# Side-chain recognition of a Halobacteriovorax lysozyme inhibitor domain

The target is a C-type lysozyme inhibitor domain-containing protein from an unclassified Halobacteriovorax.

Target sequence: MTLLLALVSSISISAREFNCNIKMNGEEVHNTSFKVSAGESIKFADSPSLKFYLKSMKDDKFELQAYDVEKASRTYAIGKVRESGDILNYTLWTRSALIESECLLK

Starting minibinder: MTLEEVYDVLYIYKNIKGPENFTFVFEEEYSREEIRELIGELFRIVSERYDEERKILIYEVERKR

Folding the sequences together gives this model.
Amino acid sequence: MTLLLALVSSISISAREFNCNIKMNGEEVHNTSFKVSAGESIKFADSPSLKFYLKSMKDDKFELQAYDVEKASRTYAIGKVRESGDILNYTLWTRSALIESECLLK
Amino acid sequence: MTLEEVYDVLYIYKNIKGPENFTFVFEEEYSREEIRELIGELFRIVSERYDEERKILIYEVERKR
Repeated sequence: MTLLLALVSSISISAREFNCNIKMNGEEVHNTSFKVSAGESIKFADSPSLKFYLKSMKDDKFELQAYDVEKASRTYAIGKVRESGDILNYTLWTRSALIESECLLK
Repeated sequence: MTLEEVYDVLYIYKNIKGPENFTFVFEEEYSREEIRELIGELFRIVSERYDEERKILIYEVERKR
């Protein structure tokens, strides 16, 4: 019986902690803190018709995405976020709403 | 949101401290030419593209010097 326990020892990729804020028509509707590991995509906010995701990509890139369930459509912004205090932002003008999304690396 | 209201929001972004770059995304509701004019008045447009599959207009911009 061969045990491959050495393979368990590590994907030691430090998770990054974010605080993400969403405003709809100027009012804050979500303020959420969470951790994202490399390659992970986290749904950090859920509104009646919109789902918001932050995805960790290679080279310190992150994708901030809004998915509209009724329209079956996605919008997104991608940017590098490397140091505490860095911000990825994304502003969406829809037919009915202004949606401002901002994720801050803690 | 009217074009005047879009301009008001853009003007706020122009005048507050914050990121040097922004991503602005617009659904089909708006005229591409009118939106480009408003954005270009206040920011330097780095990229303008239309995503046909999603029917959205996407601007990547940075602050003017």

All structures and binding effects here come from calculation, not experiment.

## The binder's strands and first helix

Round 1 gives the binder threonine in place of Asn21, asparagine in place of Phe26 and aspartate in place of Ile56. These strand residues touch the target's Asn89 (by a backbone hydrogen bond), Trp93 and Thr75, respectively. Predicted binding is greatly reduced, so the starting design remains the template, the best design so far. No reliable complex emerges, perhaps because two hydrophobic side chains become polar.

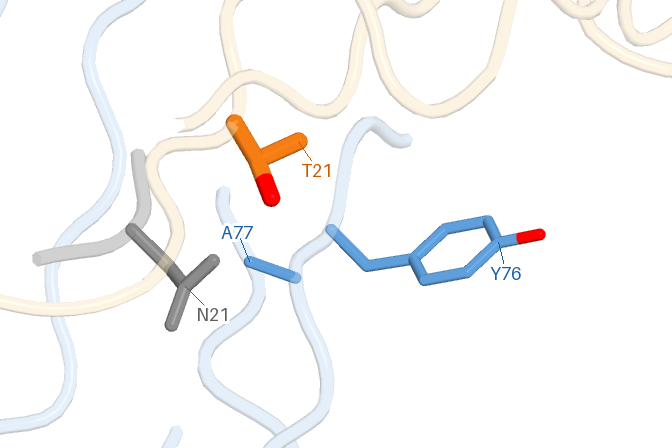
Threonine in place of Asn21, overlaid on the earlier pose near target Tyr76 and Ala77, with the old side chain gray, the new one orange and the target blue. Here and below, any dashes link polar atoms that lie close in one sampled model; the text goes by what most predictions agree on, which may be fewer bonds.

Round 2 tries phenylalanine in place of Val25, which lies against the target's Thr75, Tyr90 and Leu92 and forms backbone hydrogen bonds with Thr91 and Trp93. The variant ranks far higher and becomes the template. Phe25 keeps these contacts and also reaches target Tyr76, suggesting that the ring fills a hydrophobic space too large for valine.

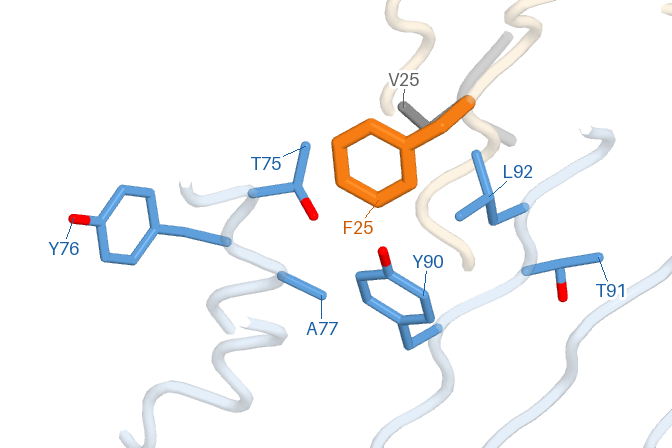
Phenylalanine in place of Val25, with target Thr75, Tyr76, Tyr90 and Leu92.

Round 3 combines tyrosine in place of Phe26 with arginine in place of both Leu10, in the first helix, and Ile56. Leu10 and Phe26 rest on target Trp93, while Ile56 now only grazes Thr75 and Leu92. By the model, this variant is much less likely to bind, and it is dropped. Its placement is uncertain, but added charge may suit these nonpolar contacts poorly.

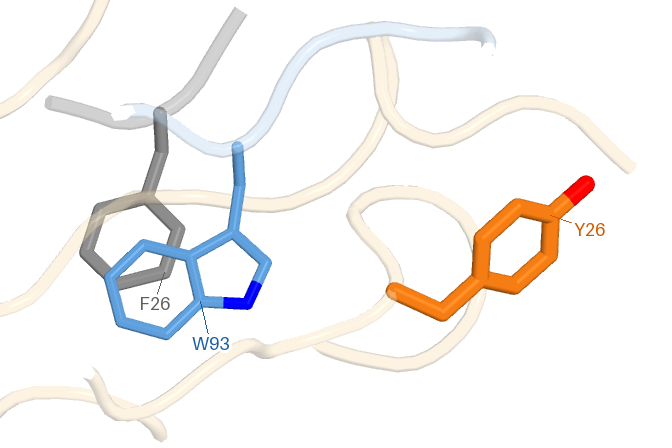
Tyrosine in place of Phe26, overlaid on the earlier pose beside target Trp93.

Round 4 puts threonine in place of Phe22, which touches target Asn89, aspartate in place of Phe25 and leucine in place of Ile56. The combination is computed to be strongly unfavorable and is discarded. No dependable pose is found. A carboxylate in the hydrophobic site of Phe25 is a plausible cause, though this round cannot single it out.

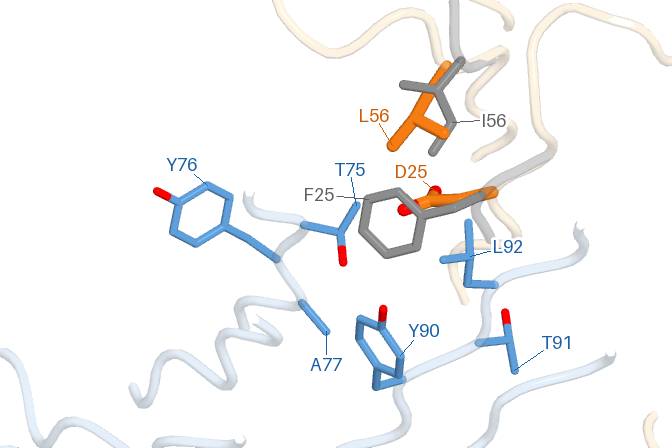
Aspartate in place of Phe25 and leucine in place of Ile56, with target Thr75, Tyr90 and Leu92.

Round 5 introduces threonine in place of Val9, a helix residue against target Trp93 and Leu98, and lysine in place of Gly18, a loop residue that just brushes target Ile87. Predicted binding is improved, and both replacements enter the template. Thr9, shaped much like valine, keeps the same partners, while Lys18 forms a salt bridge with target Asp86. That charge pairing may help, but the two changes are not separated here.

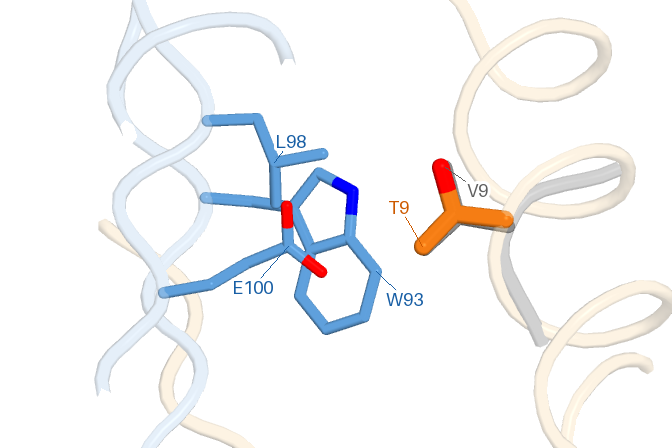
Threonine in place of Val9, with target Trp93, Leu98 and Glu100.

## The amino terminus and flanking loops

Round 6 has lysine in place of Met1 and alanine in place of Lys14. Met1 touches target Trp93, Ala97 and Leu98 and bonds backbone to backbone with Arg95; Lys14, in the helix, has no lasting partner on the target. The variant ranks far lower and is not kept. Lys1 gains a hydrogen bond to target Asn25 but leaves Leu98. The binder's Lys17 pairs with target Glu102, while Lys18 loses its salt bridge and Tyr13 its packing against target Thr91. These shifts do not show which replacement is responsible.

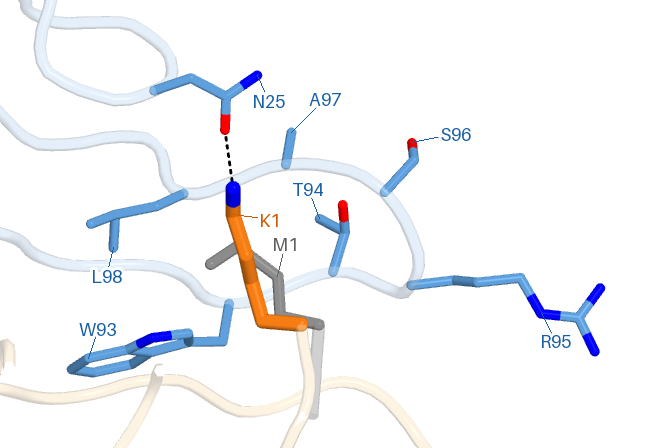
Lysine in place of Met1, with target Asn25, Trp93, Arg95 and Leu98.

Round 7 tests methionine in place of Leu10, against target Trp93, and aspartate in place of Glu27. This loop glutamate forms a salt bridge with target Lys71, touches Thr94 and bonds to the Trp93 backbone. Predicted binding is essentially unchanged, and the template stands. Met10 still meets Trp93, and the shorter Asp27 loses only the salt bridge, which may therefore be dispensable.

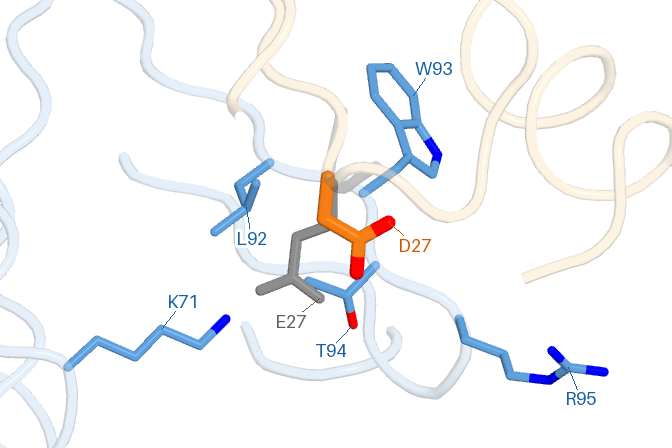
Aspartate in place of Glu27, with target Lys71, Trp93 and Thr94.

Round 8 uses tyrosine in place of Pro19, a loop residue against target Ile87, and glutamine in place of Thr23, which touches target Ala77 and makes backbone hydrogen bonds to Asn89 and Thr91. The pair is predicted to diminish binding sharply and is set aside. Tyr19 gains a hydrogen bond to target Glu102, and Gln23 one to the Ile78 backbone, but the binder's Lys18 and Phe22 lose their partners. Proline's rigidity or threonine's preference for strands may be worth more than the new bonds.

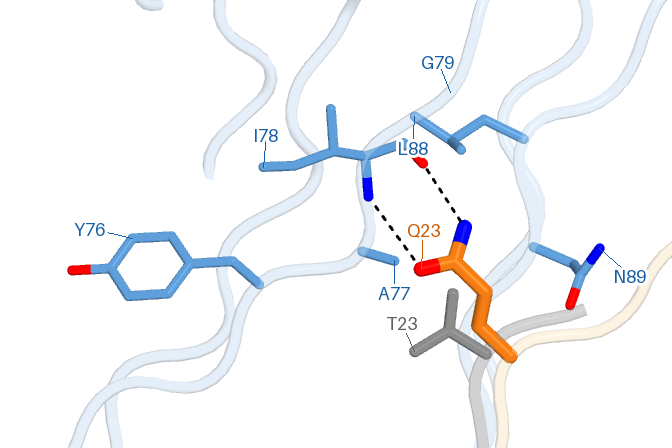
Glutamine in place of Thr23, with target Ala77, Ile78 and Asn89.

## The second helix and the strand-pairing surface

Round 9 places glutamine in place of Glu41, in the second helix, which has no persistent contact with the target. The variant ranks about level, so the template is retained. Gln41 makes no contact either, and charge here seems to matter little.

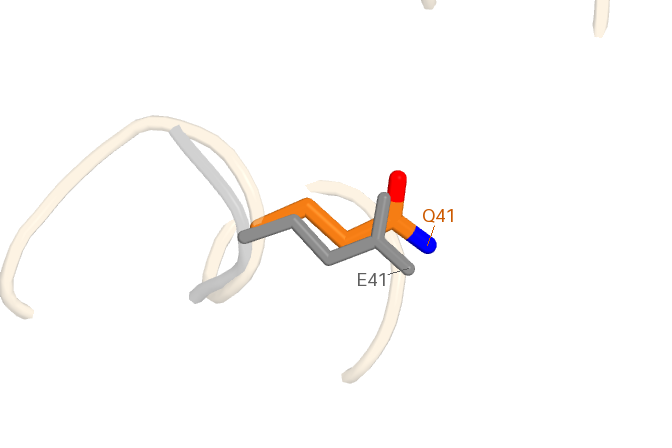
Glutamine in place of Glu41, with no target residue near enough to draw.

Round 10 makes one replacement, aspartate in place of Phe25, whose ring sits among target Thr75, Tyr90 and Leu92. Predicted binding is severely reduced, and Phe25 stays. The model cannot settle on a complex, probably because aspartate removes the ring's packing and would have to bury a charge. This change alone could account for round 4.

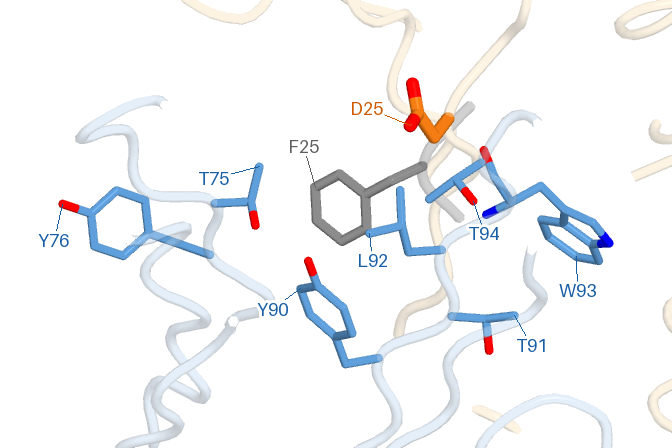
Aspartate in place of Phe25, overlaid on the earlier pose among target Thr75, Tyr90 and Leu92.

Round 11 brings proline in place of Val6, alanine in place of Pro19 and leucine in place of Arg54. Val6 touches target Trp93 and Pro19 touches Ile87, while Arg54, in a loop, lies on Ser73 and hydrogen-bonds to the Arg74 backbone. The set is computed to be highly unfavorable and is dropped. There is no trustworthy pose to inspect; proline may distort the first helix, though the other changes could contribute.

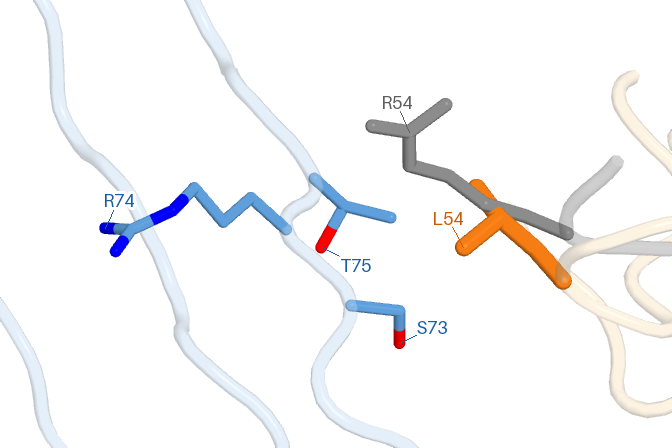
Leucine in place of Arg54, with target Ser73, Arg74 and Thr75.

Round 12 examines leucine in place of Lys18, the salt-bridge partner of target Asp86. The variant is less likely to bind, by the model, and lysine stays. Leu18 finds no stable contact, and a new pairing of binder Lys17 with target Glu102 evidently does not compensate. This loop position seems to want a side chain capable of polar bonds.

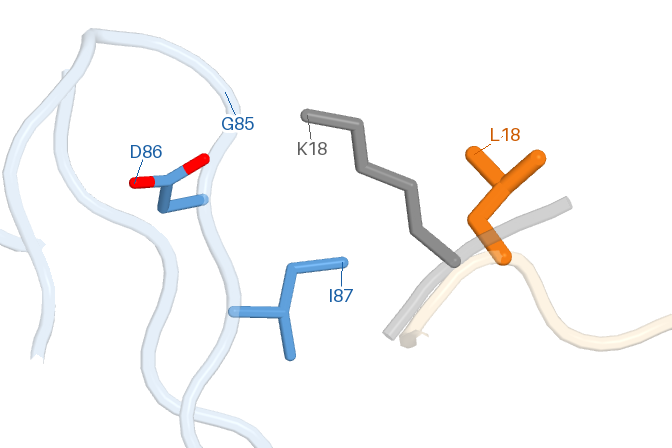
Leucine in place of Lys18, with target Gly85, Asp86 and Ile87.

Round 13 tries tyrosine in place of Phe25, adding a hydroxyl to the ring against target Thr75, Tyr90 and Leu92. It ranks far lower and is not adopted. Tyr25 keeps the packing and even hydrogen-bonds to the backbone of target Tyr76. The contacts do not explain the loss, although stripping water from the hydroxyl may cost more than that bond returns.

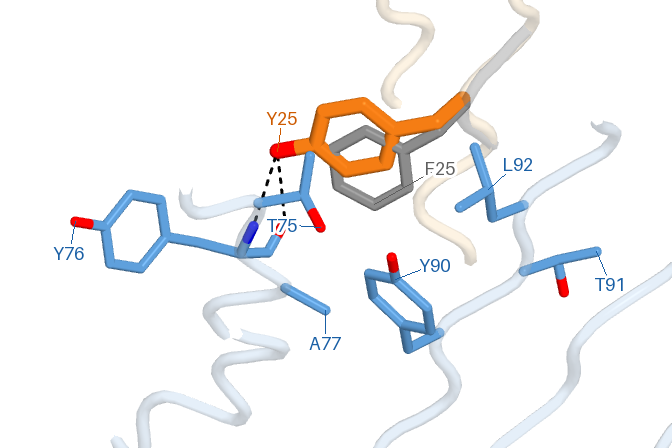
Tyrosine in place of Phe25, with target Thr75, Tyr76, Tyr90 and Leu92.

## Around the target's Trp93

Round 14 puts methionine in place of Thr9, beside target Trp93 and Leu98. This is predicted to diminish binding greatly, so threonine remains. Met9 touches the same residues, but the binder's Tyr13, one helical turn away, loses its hydrogen bond to target Thr91. The site may suit compact side chains such as valine and threonine, with a longer one disturbing its neighbor.

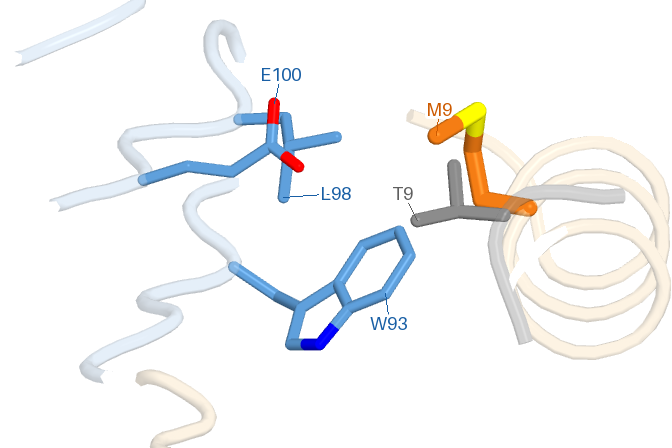
Methionine in place of Thr9, with target Trp93, Leu98 and Glu100.

Round 15 combines leucine in place of Pro19, methionine in place of Phe25 and tyrosine in place of Glu27. The old residues meet the target at Ile87, the hydrophobic site around Tyr90, and Lys71, respectively. Predicted binding is much reduced, and the template holds. Leu19 adds target Asn89, Met25 occupies the ring's site, and Tyr27 lies against Lys71, Leu92 and Thr94. The salt bridges from positions 18 and 27 disappear, and flexible methionine may fit less snugly than a ring, but no single cause is established.

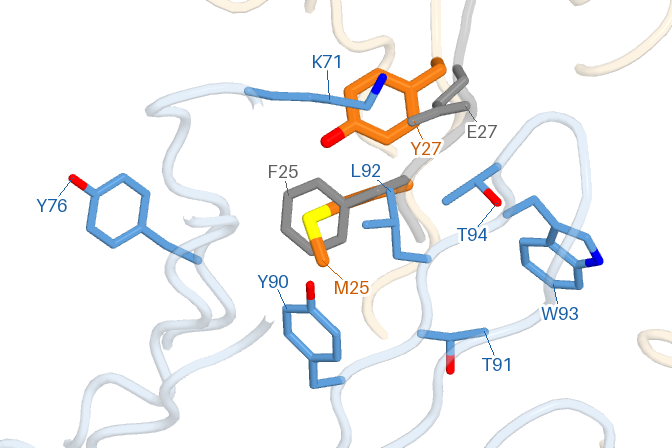
Methionine in place of Phe25 and tyrosine in place of Glu27, with target Lys71, Tyr90, Leu92 and Thr94.

Round 16 has lysine in place of Met1, glycine in place of Glu29 and asparagine in place of Arg54. Met1 touches target Trp93, Ala97 and Leu98; Glu29, in a loop, lies against Arg95 and bonds to its backbone; Arg54 meets Ser73 and Arg74. The trio is predicted to boost binding and joins the template. Lys1 bonds to target Asn25, this time keeping Leu98. Gly29 makes no contact, and Asn54 preserves those of arginine, possibly easing repulsion from target Arg74. Binder Lys17 pairs with target Glu102 as Lys18 leaves Asp86. Credit cannot be divided, but Lys1 alone seems an unlikely explanation for round 6.

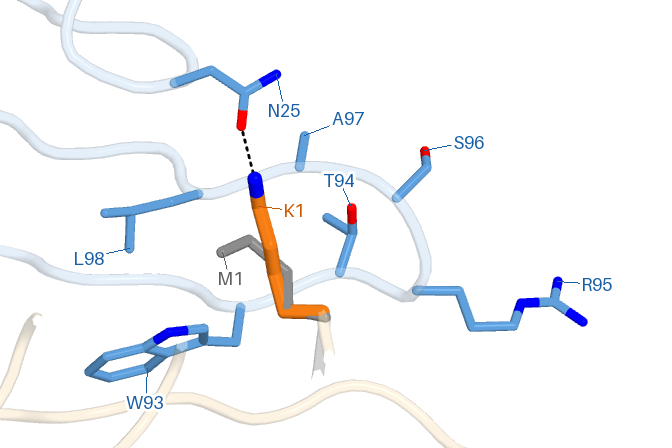
Lysine in place of Met1, with target Asn25, Trp93, Ala97 and Leu98.

Round 17 returns to tyrosine in place of Phe25, which in this template touches target Thr75, Tyr76, Tyr90 and Leu92. The replacement is computed to be unfavorable, less severely than before, and is dropped. The hydroxyl again bonds to the Tyr76 backbone, while binder Thr23 loses its backbone bond with target Thr91. The extra bulk may strain the pairing of the strands.

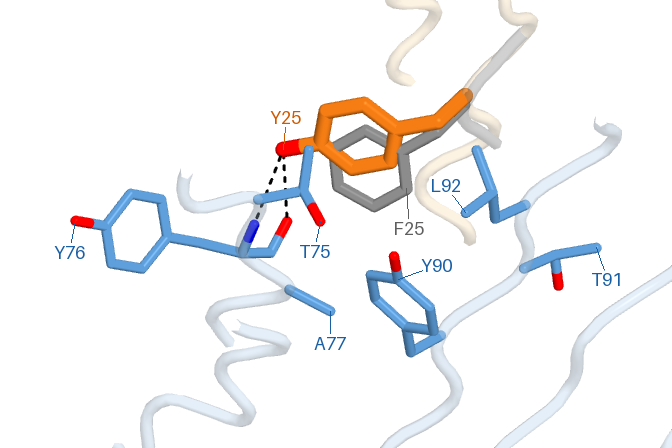
Tyrosine in place of Phe25, with target Tyr76, Tyr90, Thr91 and Leu92.

Round 18 tests tryptophan in place of Phe22, against target Asn89. Predicted binding is about the same, and phenylalanine stays. Trp22 keeps that contact, and binder Asn21 and Thr23 gain backbone hydrogen bonds to Asn89. The position apparently has room for a larger ring without benefiting from it.

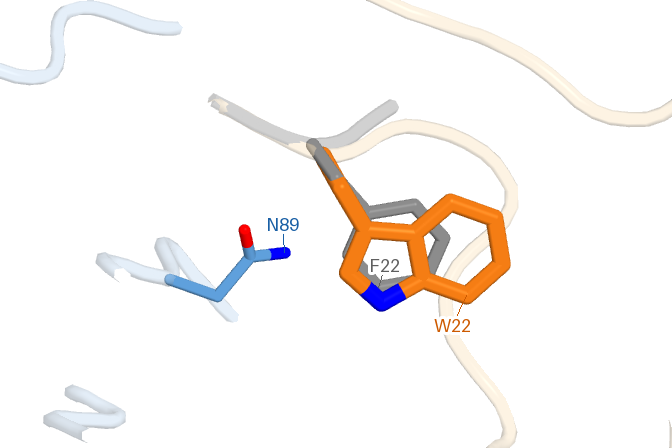
Tryptophan in place of Phe22, beside target Asn89.

Round 19 puts methionine in place of Lys1, tyrosine in place of Phe22 and glutamate in place of Arg44. Lys1 bonds to target Asn25 and touches Trp93, Ala97 and Leu98; Phe22 meets Asn89; Arg44, in the second strand, has no regular partner on the target. The variant ranks about level and is not carried forward. Met1 gives up Asn25 and Trp93 but gains Ser96, Tyr22 still meets Asn89, and the Lys17 salt bridge disappears. Neither that bridge nor the Asn25 bond appears essential.

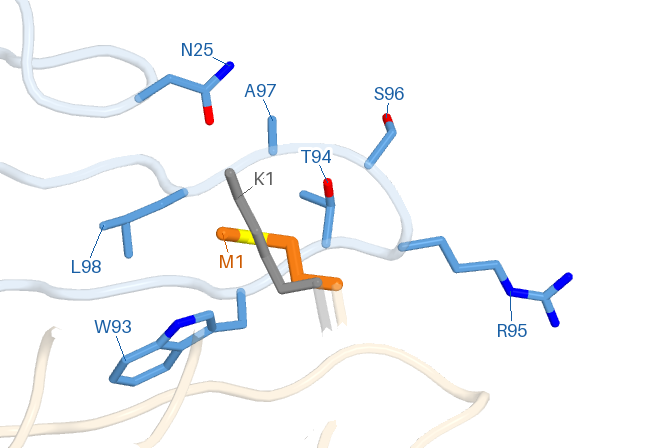
Methionine in place of Lys1, with target Asn25, Trp93, Ser96 and Leu98.

## The interface as a whole

The best design is the template from round 16, carrying Lys1, Thr9, Lys18, Phe25, Gly29 and Asn54. It ranks far above the start, and its interface is predicted with confidence.

Its sequence: KTLEEVYDTLYIYKNIKKPENFTFFFEEGYSREEIRELIGELFRIVSERYDEENKILIYEVERKR

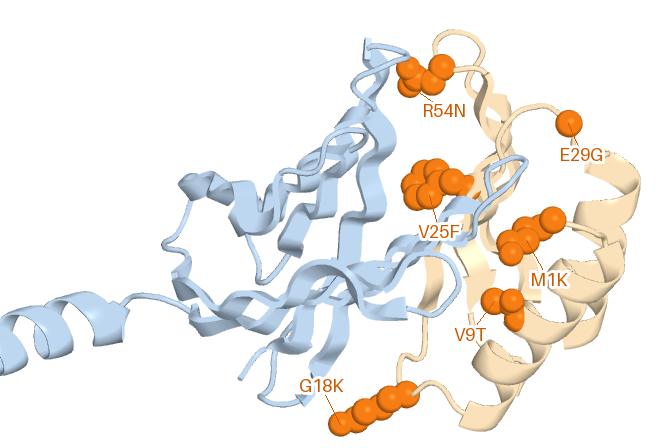
The whole final complex, with the target pale blue, the binder pale orange and side chains that differ from the start as orange spheres.

The predictions favor a binder whose backbone at positions 23, 25 and 27 pairs with the target strand at Thr91 and Trp93. The clearest side-chain preference is phenylalanine at 25, against target Thr75, Tyr76, Tyr90 and Leu92; valine, tyrosine and aspartate all rank lower. Target Trp93 is covered by the binder's Val6, Leu10, Phe24 and Phe26, which are best kept hydrophobic, and by position 9, where threonine is favored over the longer methionine. Binder Tyr13 supplies hydrogen bonds to target Thr91 and Glu100.

At the rim, the model prefers lysine to leucine at binder position 18, where it can reach target Asp86 or the Gly85 backbone. Position 22 accepts different aromatic rings, and position 41 tolerates losing its charge. Pro19, Thr23 and Ile56 are prudent to keep, although they are changed only in combinations. The predictions argue against charge or a hydroxyl at 25 and, more tentatively, against polar replacements around Trp93 at positions 10 and 26 or proline in the first helix. An added hydrogen bond is no assurance of better predicted binding.